# Mutating a nanobody against methylated-DNA--[protein]-cysteine S-methyltransferase

Target, methylated-DNA--[protein]-cysteine S-methyltransferase (possibly one domain of it): MTNFSEHALEVTKRIPKGKVATYADIAKAAGSPKAARAVGSALRKNKNLIIIPCHRVVRSDGFVGCYSGKGDKTGLLVAEGVAVVNGRVELARYKCRLEQIID

Starting nanobody, numbered sequentially along the chain: EVQLVESGGGLVEAGGSLRLSCVASGLDFSDYVMAWFRQVPGQEREFVSHIFPSSGVTYYADSVKGRFTISRDNAKNAMYLQMNELKPDDTAVYYCAADRKGALYLYRPSAYAFWGQGTQVTVSS

Modelled complex:
Amino acid sequence: MTNFSEHALEVTKRIPKGKVATYADIAKAAGSPKAARAVGSALRKNKNLIIIPCHRVVRSDGFVGCYSGKGDKTGLLVAEGVAVVNGRVELARYKCRLEQIID
Amino acid sequence: EVQLVESGGGLVEAGGSLRLSCVASGLDFSDYVMAWFRQVPGQEREFVSHIFPSSGVTYYADSVKGRFTISRDNAKNAMYLQMNELKPDDTAVYYCAADRKGALYLYRPSAYAFWGQGTQVTVSS
């Protein structure tokens, strides 16, 4: 497990229930903005799915990509209140706030 | 009341070392991403390093990678920054920070809810 891979998994743990982030967002947050494919690899190799919400990470076009989930990625998102239409999430509505300053 | 208190700053010659400490109270320290930032007057706060709570995964700004080492001791509610091979460009006020839950871009000051008062580090040539 590389340091980038560990960092990407830690960032992924921070995505709130009911929200998503893209592979590119995670790569940027983990310090290697061009490494979106490496994020995907780290998530696919991760055996601790209960601890790390890999289902909350989607493509930049909103495509959920159920191949890597080996199961019910769409169902997990729907159960969390994220609408999935034709395999895609509306990022404008469901993308988490990557840097949020509210008050 | 959350308090973060930095210490260990001072004047040091270039090439020297310093170790900064940050002691936290009023929060469940083991649940927070902890970070160091630094600031030169008239400039935005600059990310130095952060460390994740349970895993201890670290991340460093490129300007300090290989010279600085962040660590934490959850039993003492403390975070540390070992600074080696100090350069005049490292001169700044160094701040300890604890994250704002839900923020992903932990290299940005806006990702942090609690801040210390800062400790001055001055590196002479």

All structures and binding effects described here are predicted by computation, and none has been measured.

## Step 1

D99→E, G102→R and L104→F, all in the binder's CDR3, score far below the starting design. The variant has no reliable pose. In the starting design, D99 forms a salt bridge with target R14, G102 grazes target R14 and R97, and L104 packs against target V11, R14, C96 and L98. All three replacements are larger, so crowding is plausible, but their effects cannot be separated.

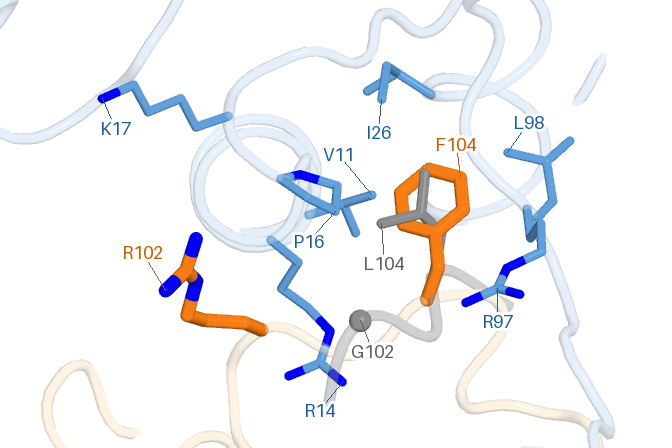
L104→F and G102→R laid onto the earlier pose near target V11, R14, R97 and L98, with old side chains gray, new ones orange and target residues blue. Each close-up shows one of several predicted models, with close polar atoms joined by dashes; a bond that most other predictions lack is treated as absent in the text.

## Step 2

S55→N and Y59→M in CDR2, with Y107→T in CDR3, are predicted to be strongly deleterious. Binder S55 normally hydrogen-bonds to target E10, Y59 lies against target H7 and G31, and Y107 only brushes target K28 and A29. No dependable binding mode remains, perhaps because two CDR2 contacts are disturbed at once.

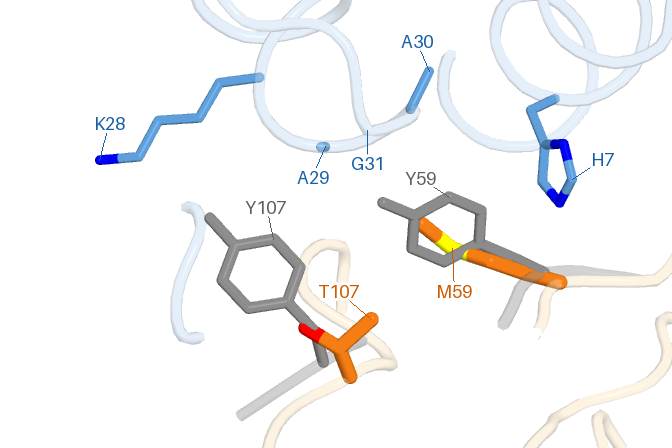
Y59→M and Y107→T beside target H7, K28, A29 and G31.

## Step 3

Y107→T alone is predicted to be neutral, and the starting design remains the running best. Threonine gives up the tyrosine's faint contact with target K28 and A29, and binder S110 stops packing on target I101. Since this is tolerated, the loss in step 2 probably involves the CDR2 mutations.

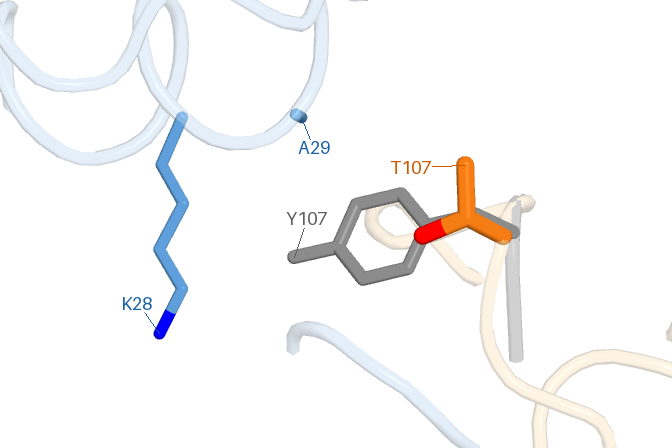
Y107→T next to target K28 and A29.

## Step 4

With F52→H and V57→N in CDR2 and L106→Q in CDR3, the modelled interface deteriorates sharply. The original side chains rest along one target helix: F52 on H7 and E10, V57 on E6 and E10, and L106 on R14. The variant cannot be placed with confidence. Even charged residues offer nonpolar carbon to pack against, and three more polar replacements may cover it poorly.

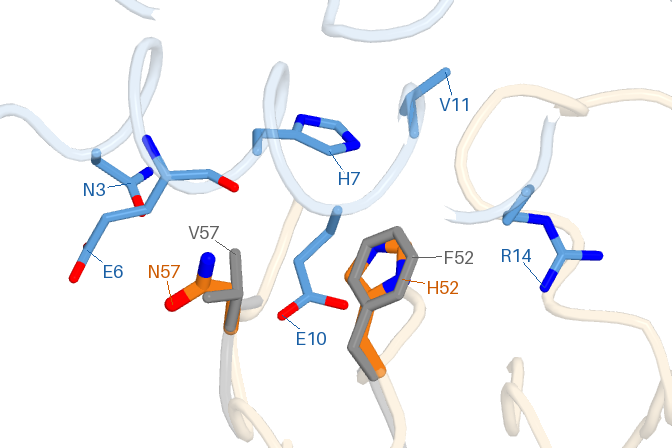
V57→N and F52→H laid onto the earlier pose, by target E6, H7 and E10.

## Step 5

S55→F in CDR2 has a large negative predicted effect. The serine hydroxyl donates a hydrogen bond to target E10, which phenylalanine cannot do, and the model no longer settles on a pose. Together with S55→N in step 2, this suggests that the position suits a small hydrogen-bond donor.

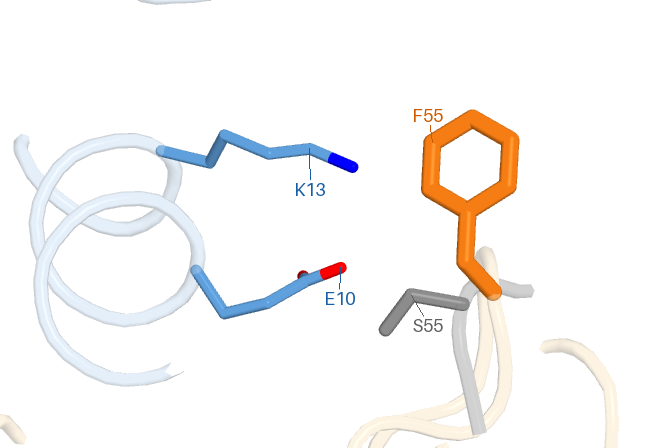
S55→F near target E10 and K13.

## Step 6

Y32→R in CDR1 scores above the starting design and becomes the running best. Neither tyrosine nor arginine makes a lasting contact with the target. Elsewhere, binder R100 takes over from S110 in packing against target I101. The contacts do not explain the gain, which may be indirect.

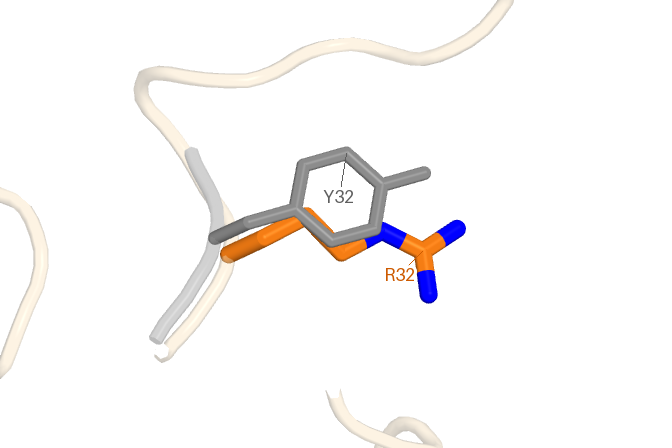
Y32→R, with no target residue close enough to be drawn.

## Step 7

Y59→M in CDR2, with L106→S and A111→S in CDR3, is far inferior to the running best by the score. The mutations remove the ring lying on target H7 and G31, shorten the side chain covering target R14, and alter a marginal contact with target E99. No credible pose results. Y59→M and a polar residue at binder position 106 have each appeared in an earlier large loss, though never alone.

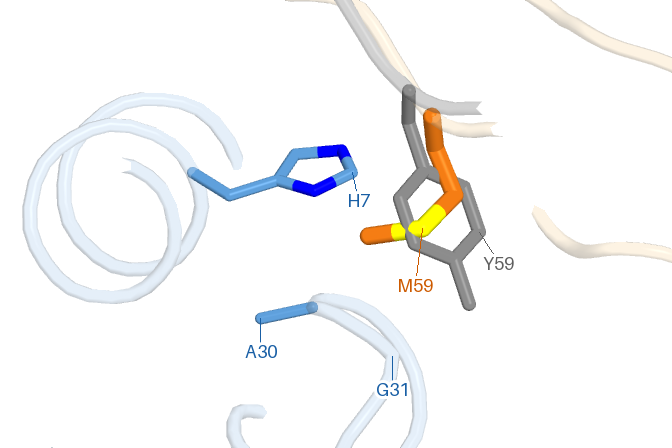
Y59→M beside target H7, A30 and G31.

## Step 8

A103→Q, Y105→F and S110→Y in CDR3 are together predicted to be beneficial, and all three join R32 in the running best. Binder Q103 keeps the backbone hydrogen bond to target R14 and reaches target I101. Y110 packs on target E99, which serine hardly reached. F105 stays on target K28, A29 and L98 but leaves E99.

Binder L104 gains contact with target I15, while R108 stops packing on target E99. Both L104 and F105 lose their backbone hydrogen bonds with target L98. The added packing may outweigh these losses, but no single mutation can take the credit.

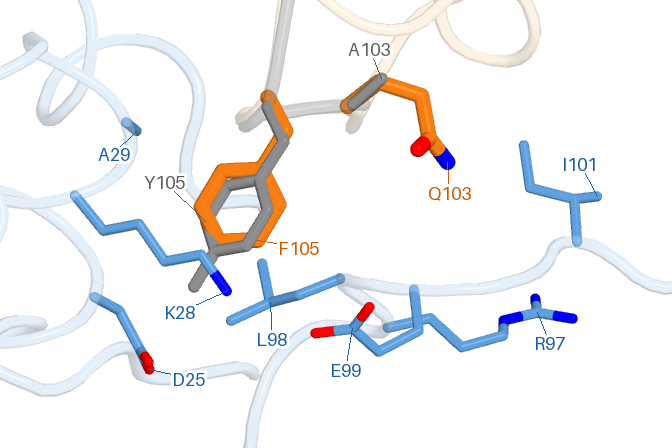
Y105→F and A103→Q among target K28, A29, L98, E99 and I101.

## Step 9

Y112→M in CDR3 scores about level with the running best and is not kept. Neither side chain holds a contact with the target. Binder H50 switches from packing on target H7 to hydrogen-bonding with it, with no evident net benefit.

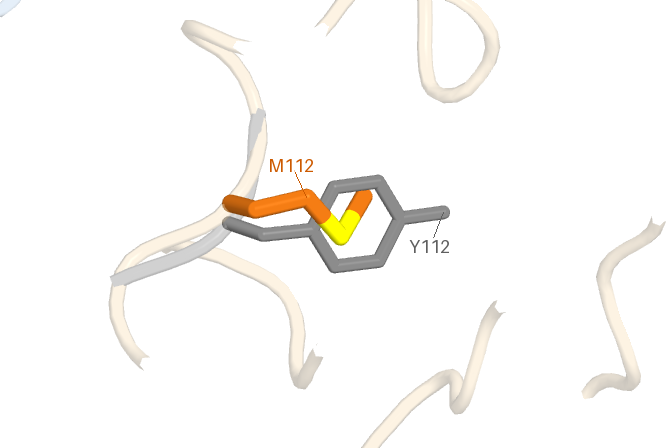
Y112→M, with no target residue within drawing range.

## Step 10

For T58→I in CDR2, with R100→F and G102→D in CDR3, the predicted effect is strongly negative, and the pose becomes uncertain. Binder T58 only skims target N3, and G102 skims target R14, P16 and R97. R100 hydrogen-bonds to target R14 through its backbone, which phenylalanine could also do in principle. Replacing the flexible glycine might distort the loop, but the contacts do not identify a cause.

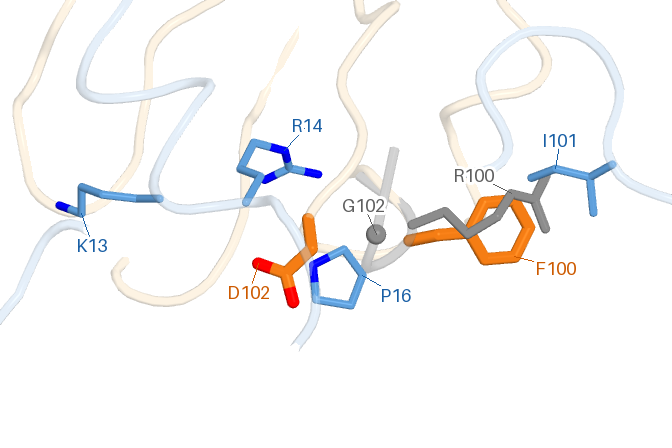
G102→D and R100→F laid onto the earlier pose, near target K13, R14, P16 and I101.

## Step 11

F52→Y in CDR2, with D99→S and R108→K in CDR3, scores below the running best. Binder Y52 keeps the packing on target H7 and E10 and adds a hydrogen bond to H7. K108 makes no stable contact, so the close approach of like charges with target K28 disappears, and binder F105 gains packing on target E99. However, S99 scarcely reaches target R14. The lost salt bridge plausibly costs more than the other changes return.

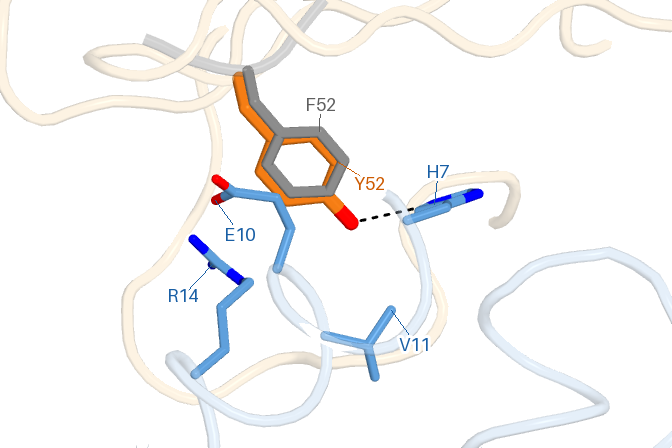
F52→Y against target H7, E10, V11 and R14.

## Step 12

H50→K in CDR2, with G102→K and L106→D in CDR3, is predicted to be highly deleterious. No trustworthy pose is found. Binder H50 had packed on target H7, and L106 on target R14. Aspartate could in theory pair with that arginine, but it gives up leucine's nonpolar surface, while K102 may bring a positive charge too close.

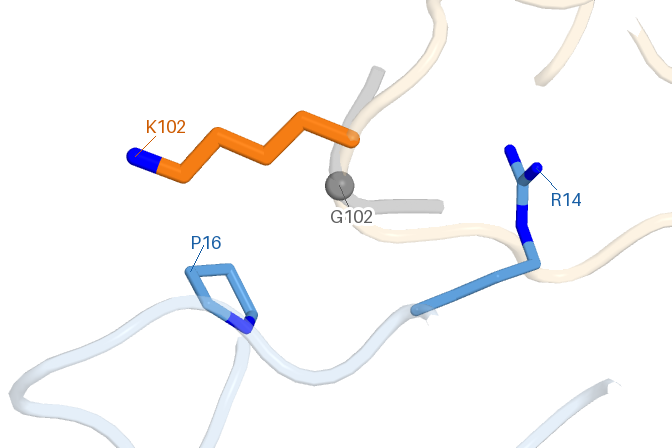
G102→K laid onto the earlier pose, beside target R14 and P16.

## Step 13

With D31→N in CDR1 and F105→L and Y112→M in CDR3, the modelled interface improves, and all three mutations enter the running best. Binder L105 retains the packing on target K28, A29 and L98 and adds E99. Binder Y107 gains a hydrogen bond to the backbone of target K28.

Positions 31 and 112 have no persistent target contact before or after, and Y112→M was neutral alone. A better fit of leucine between the target's helix and loop is a reasonable inference, though D31→N may also contribute.

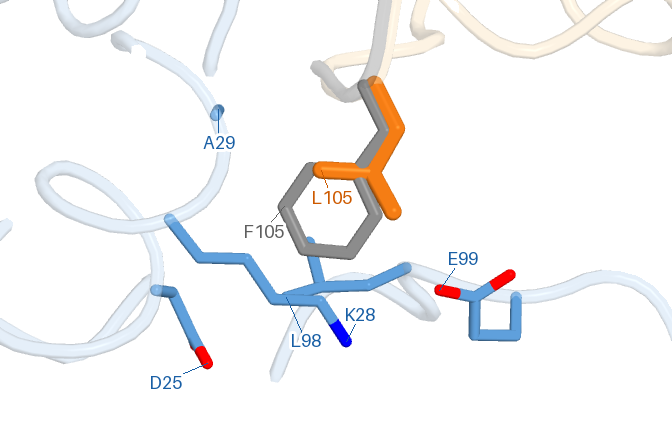
F105→L among target K28, A29, L98 and E99.

## Step 14

D99→L in CDR3 scores far below the running best. Leucine is close to aspartate in size but cannot form the salt bridge with target R14, and the variant lacks a convincing pose. Glutamate and serine here also belonged to lower-scoring variants, so both the charge and the short reach of aspartate may matter.

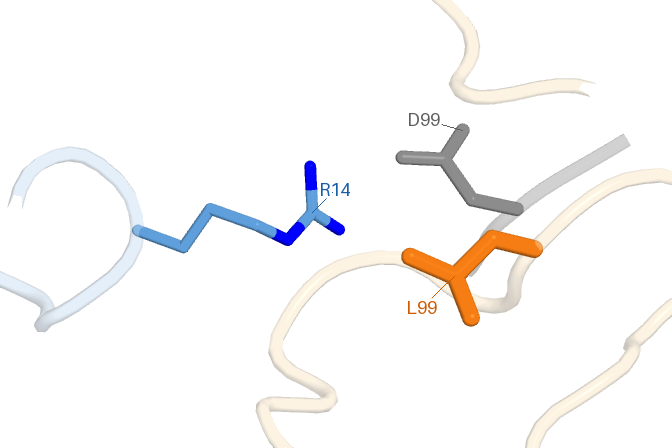
D99→L facing target R14.

## Step 15

Under F52→I in CDR2 and L104→I and R108→Q in CDR3, the modelled interface deteriorates severely, leaving no well-defined pose. Binder F52 had covered target H7 and E10, and L104 had sat among target V11, R14, C96 and L98. Isoleucine is also hydrophobic, but it branches nearer the backbone and may fit neither site. Glutamine removes the positive charge near target K28, yet also forfeits R108's salt bridge with target E99.

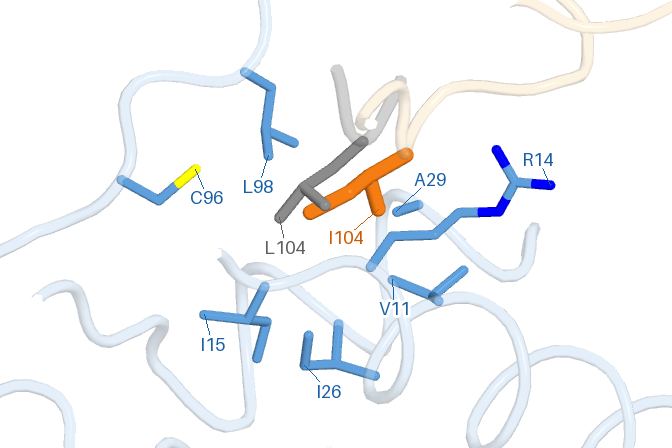
L104→I surrounded by target V11, R14, C96 and L98.

## Step 16

L104→F, Y110→S and M112→Y in CDR3 are inferior to the running best by the score. Binder F104 keeps all of leucine's packing partners, adds target I15 and makes a backbone hydrogen bond with target L98. Position 112 still has no steady contact.

Binder Y110 had hydrogen-bonded to target E99 and to the backbone of L98 and E99, while packing on E99 and Q100. Serine retains only a glancing contact with E99. Binder R100 also loses its backbone hydrogen bond to target R14. These losses probably outweigh the contacts that F104 adds.

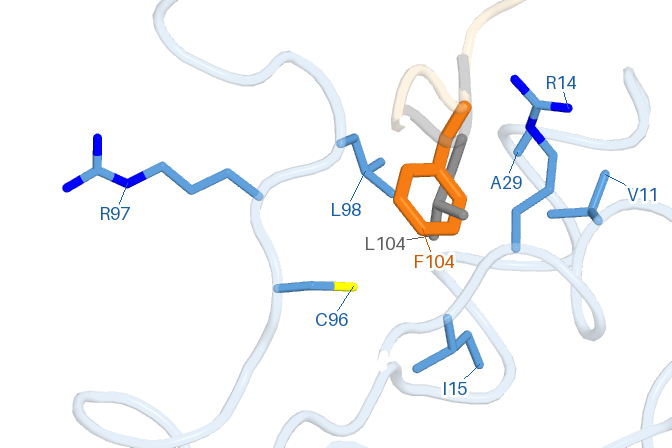
L104→F among target V11, R14, I15, C96 and L98.

## Step 17

F52→Y in CDR2, with L104→G and Y110→V in CDR3, has a strongly negative predicted effect, and no pose is well supported. Glycine removes the side chain that fills the space by target V11, R14, C96 and L98. Valine lacks the reach and hydroxyl that Y110 offers the target's L98–Q100 loop. Since Y52 kept its contacts in step 11, the CDR3 mutations are the likelier causes.

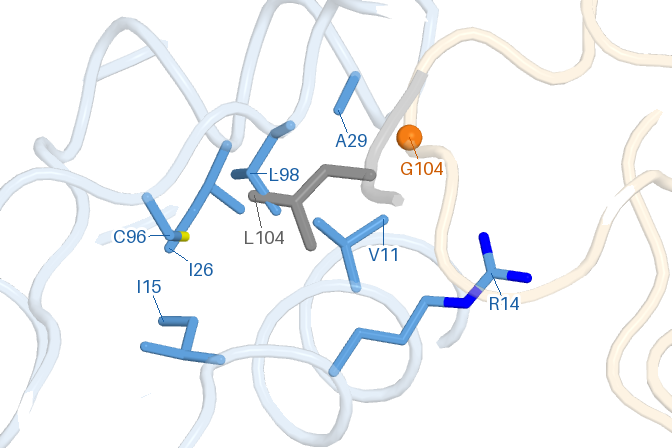
L104→G with target V11, R14, C96 and L98.

## The resulting design

The overall best is the design from step 13, carrying D31→N, Y32→R, A103→Q, Y105→L, S110→Y and Y112→M. It scores far above the start, and its predicted interface is confident.

Final sequence: EVQLVESGGGLVEAGGSLRLSCVASGLDFSNRVMAWFRQVPGQEREFVSHIFPSSGVTYYADSVKGRFTISRDNAKNAMYLQMNELKPDDTAVYYCAADRKGQLLLYRPYAMAFWGQGTQVTVSS

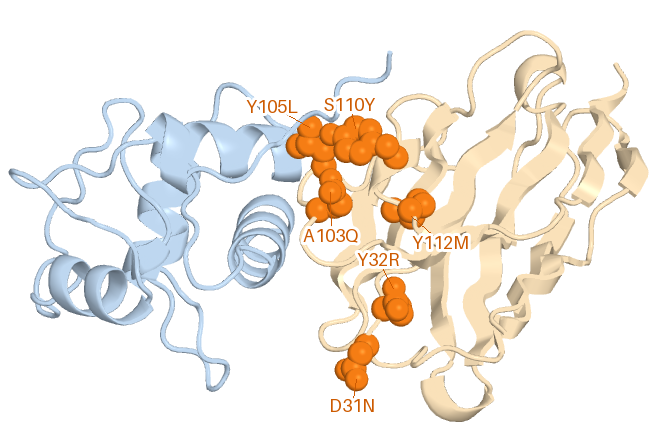
The whole final complex, with the target pale blue, the binder pale orange and the side chains that differ from the start as orange spheres.

## What this target wants from a binder

The predictions favor a CDR3 that surrounds target R14, with a salt bridge from D99, backbone hydrogen bonds from R100 and Q103, and nonpolar cover from L104 and L106. In CDR2, they favor a small donor at position 55 for target E10, with H50, F52, V57 and Y59 packed around target H7. D99 and S55 have the most direct support, since a hydrophobic replacement at either is enough to lose the pose.

Toward the target's C-terminal loop, the favored design places leucines at binder positions 104 and 105, an arginine at 108 to pair with target E99, and a tyrosine at 110 to pack and hydrogen-bond along target L98–Q100. Arginine at binder position 32 is also favored, for reasons the contacts leave open, while positions 107 and 112 each tolerate a substitution.

The predictions argue against removing the partners of target R14 and E10. More tentatively, because these mutations come only in groups, they also disfavor a charged residue in place of binder G102, polar residues at 106, methionine at 59, and shrinking the side chain at 104 or 110.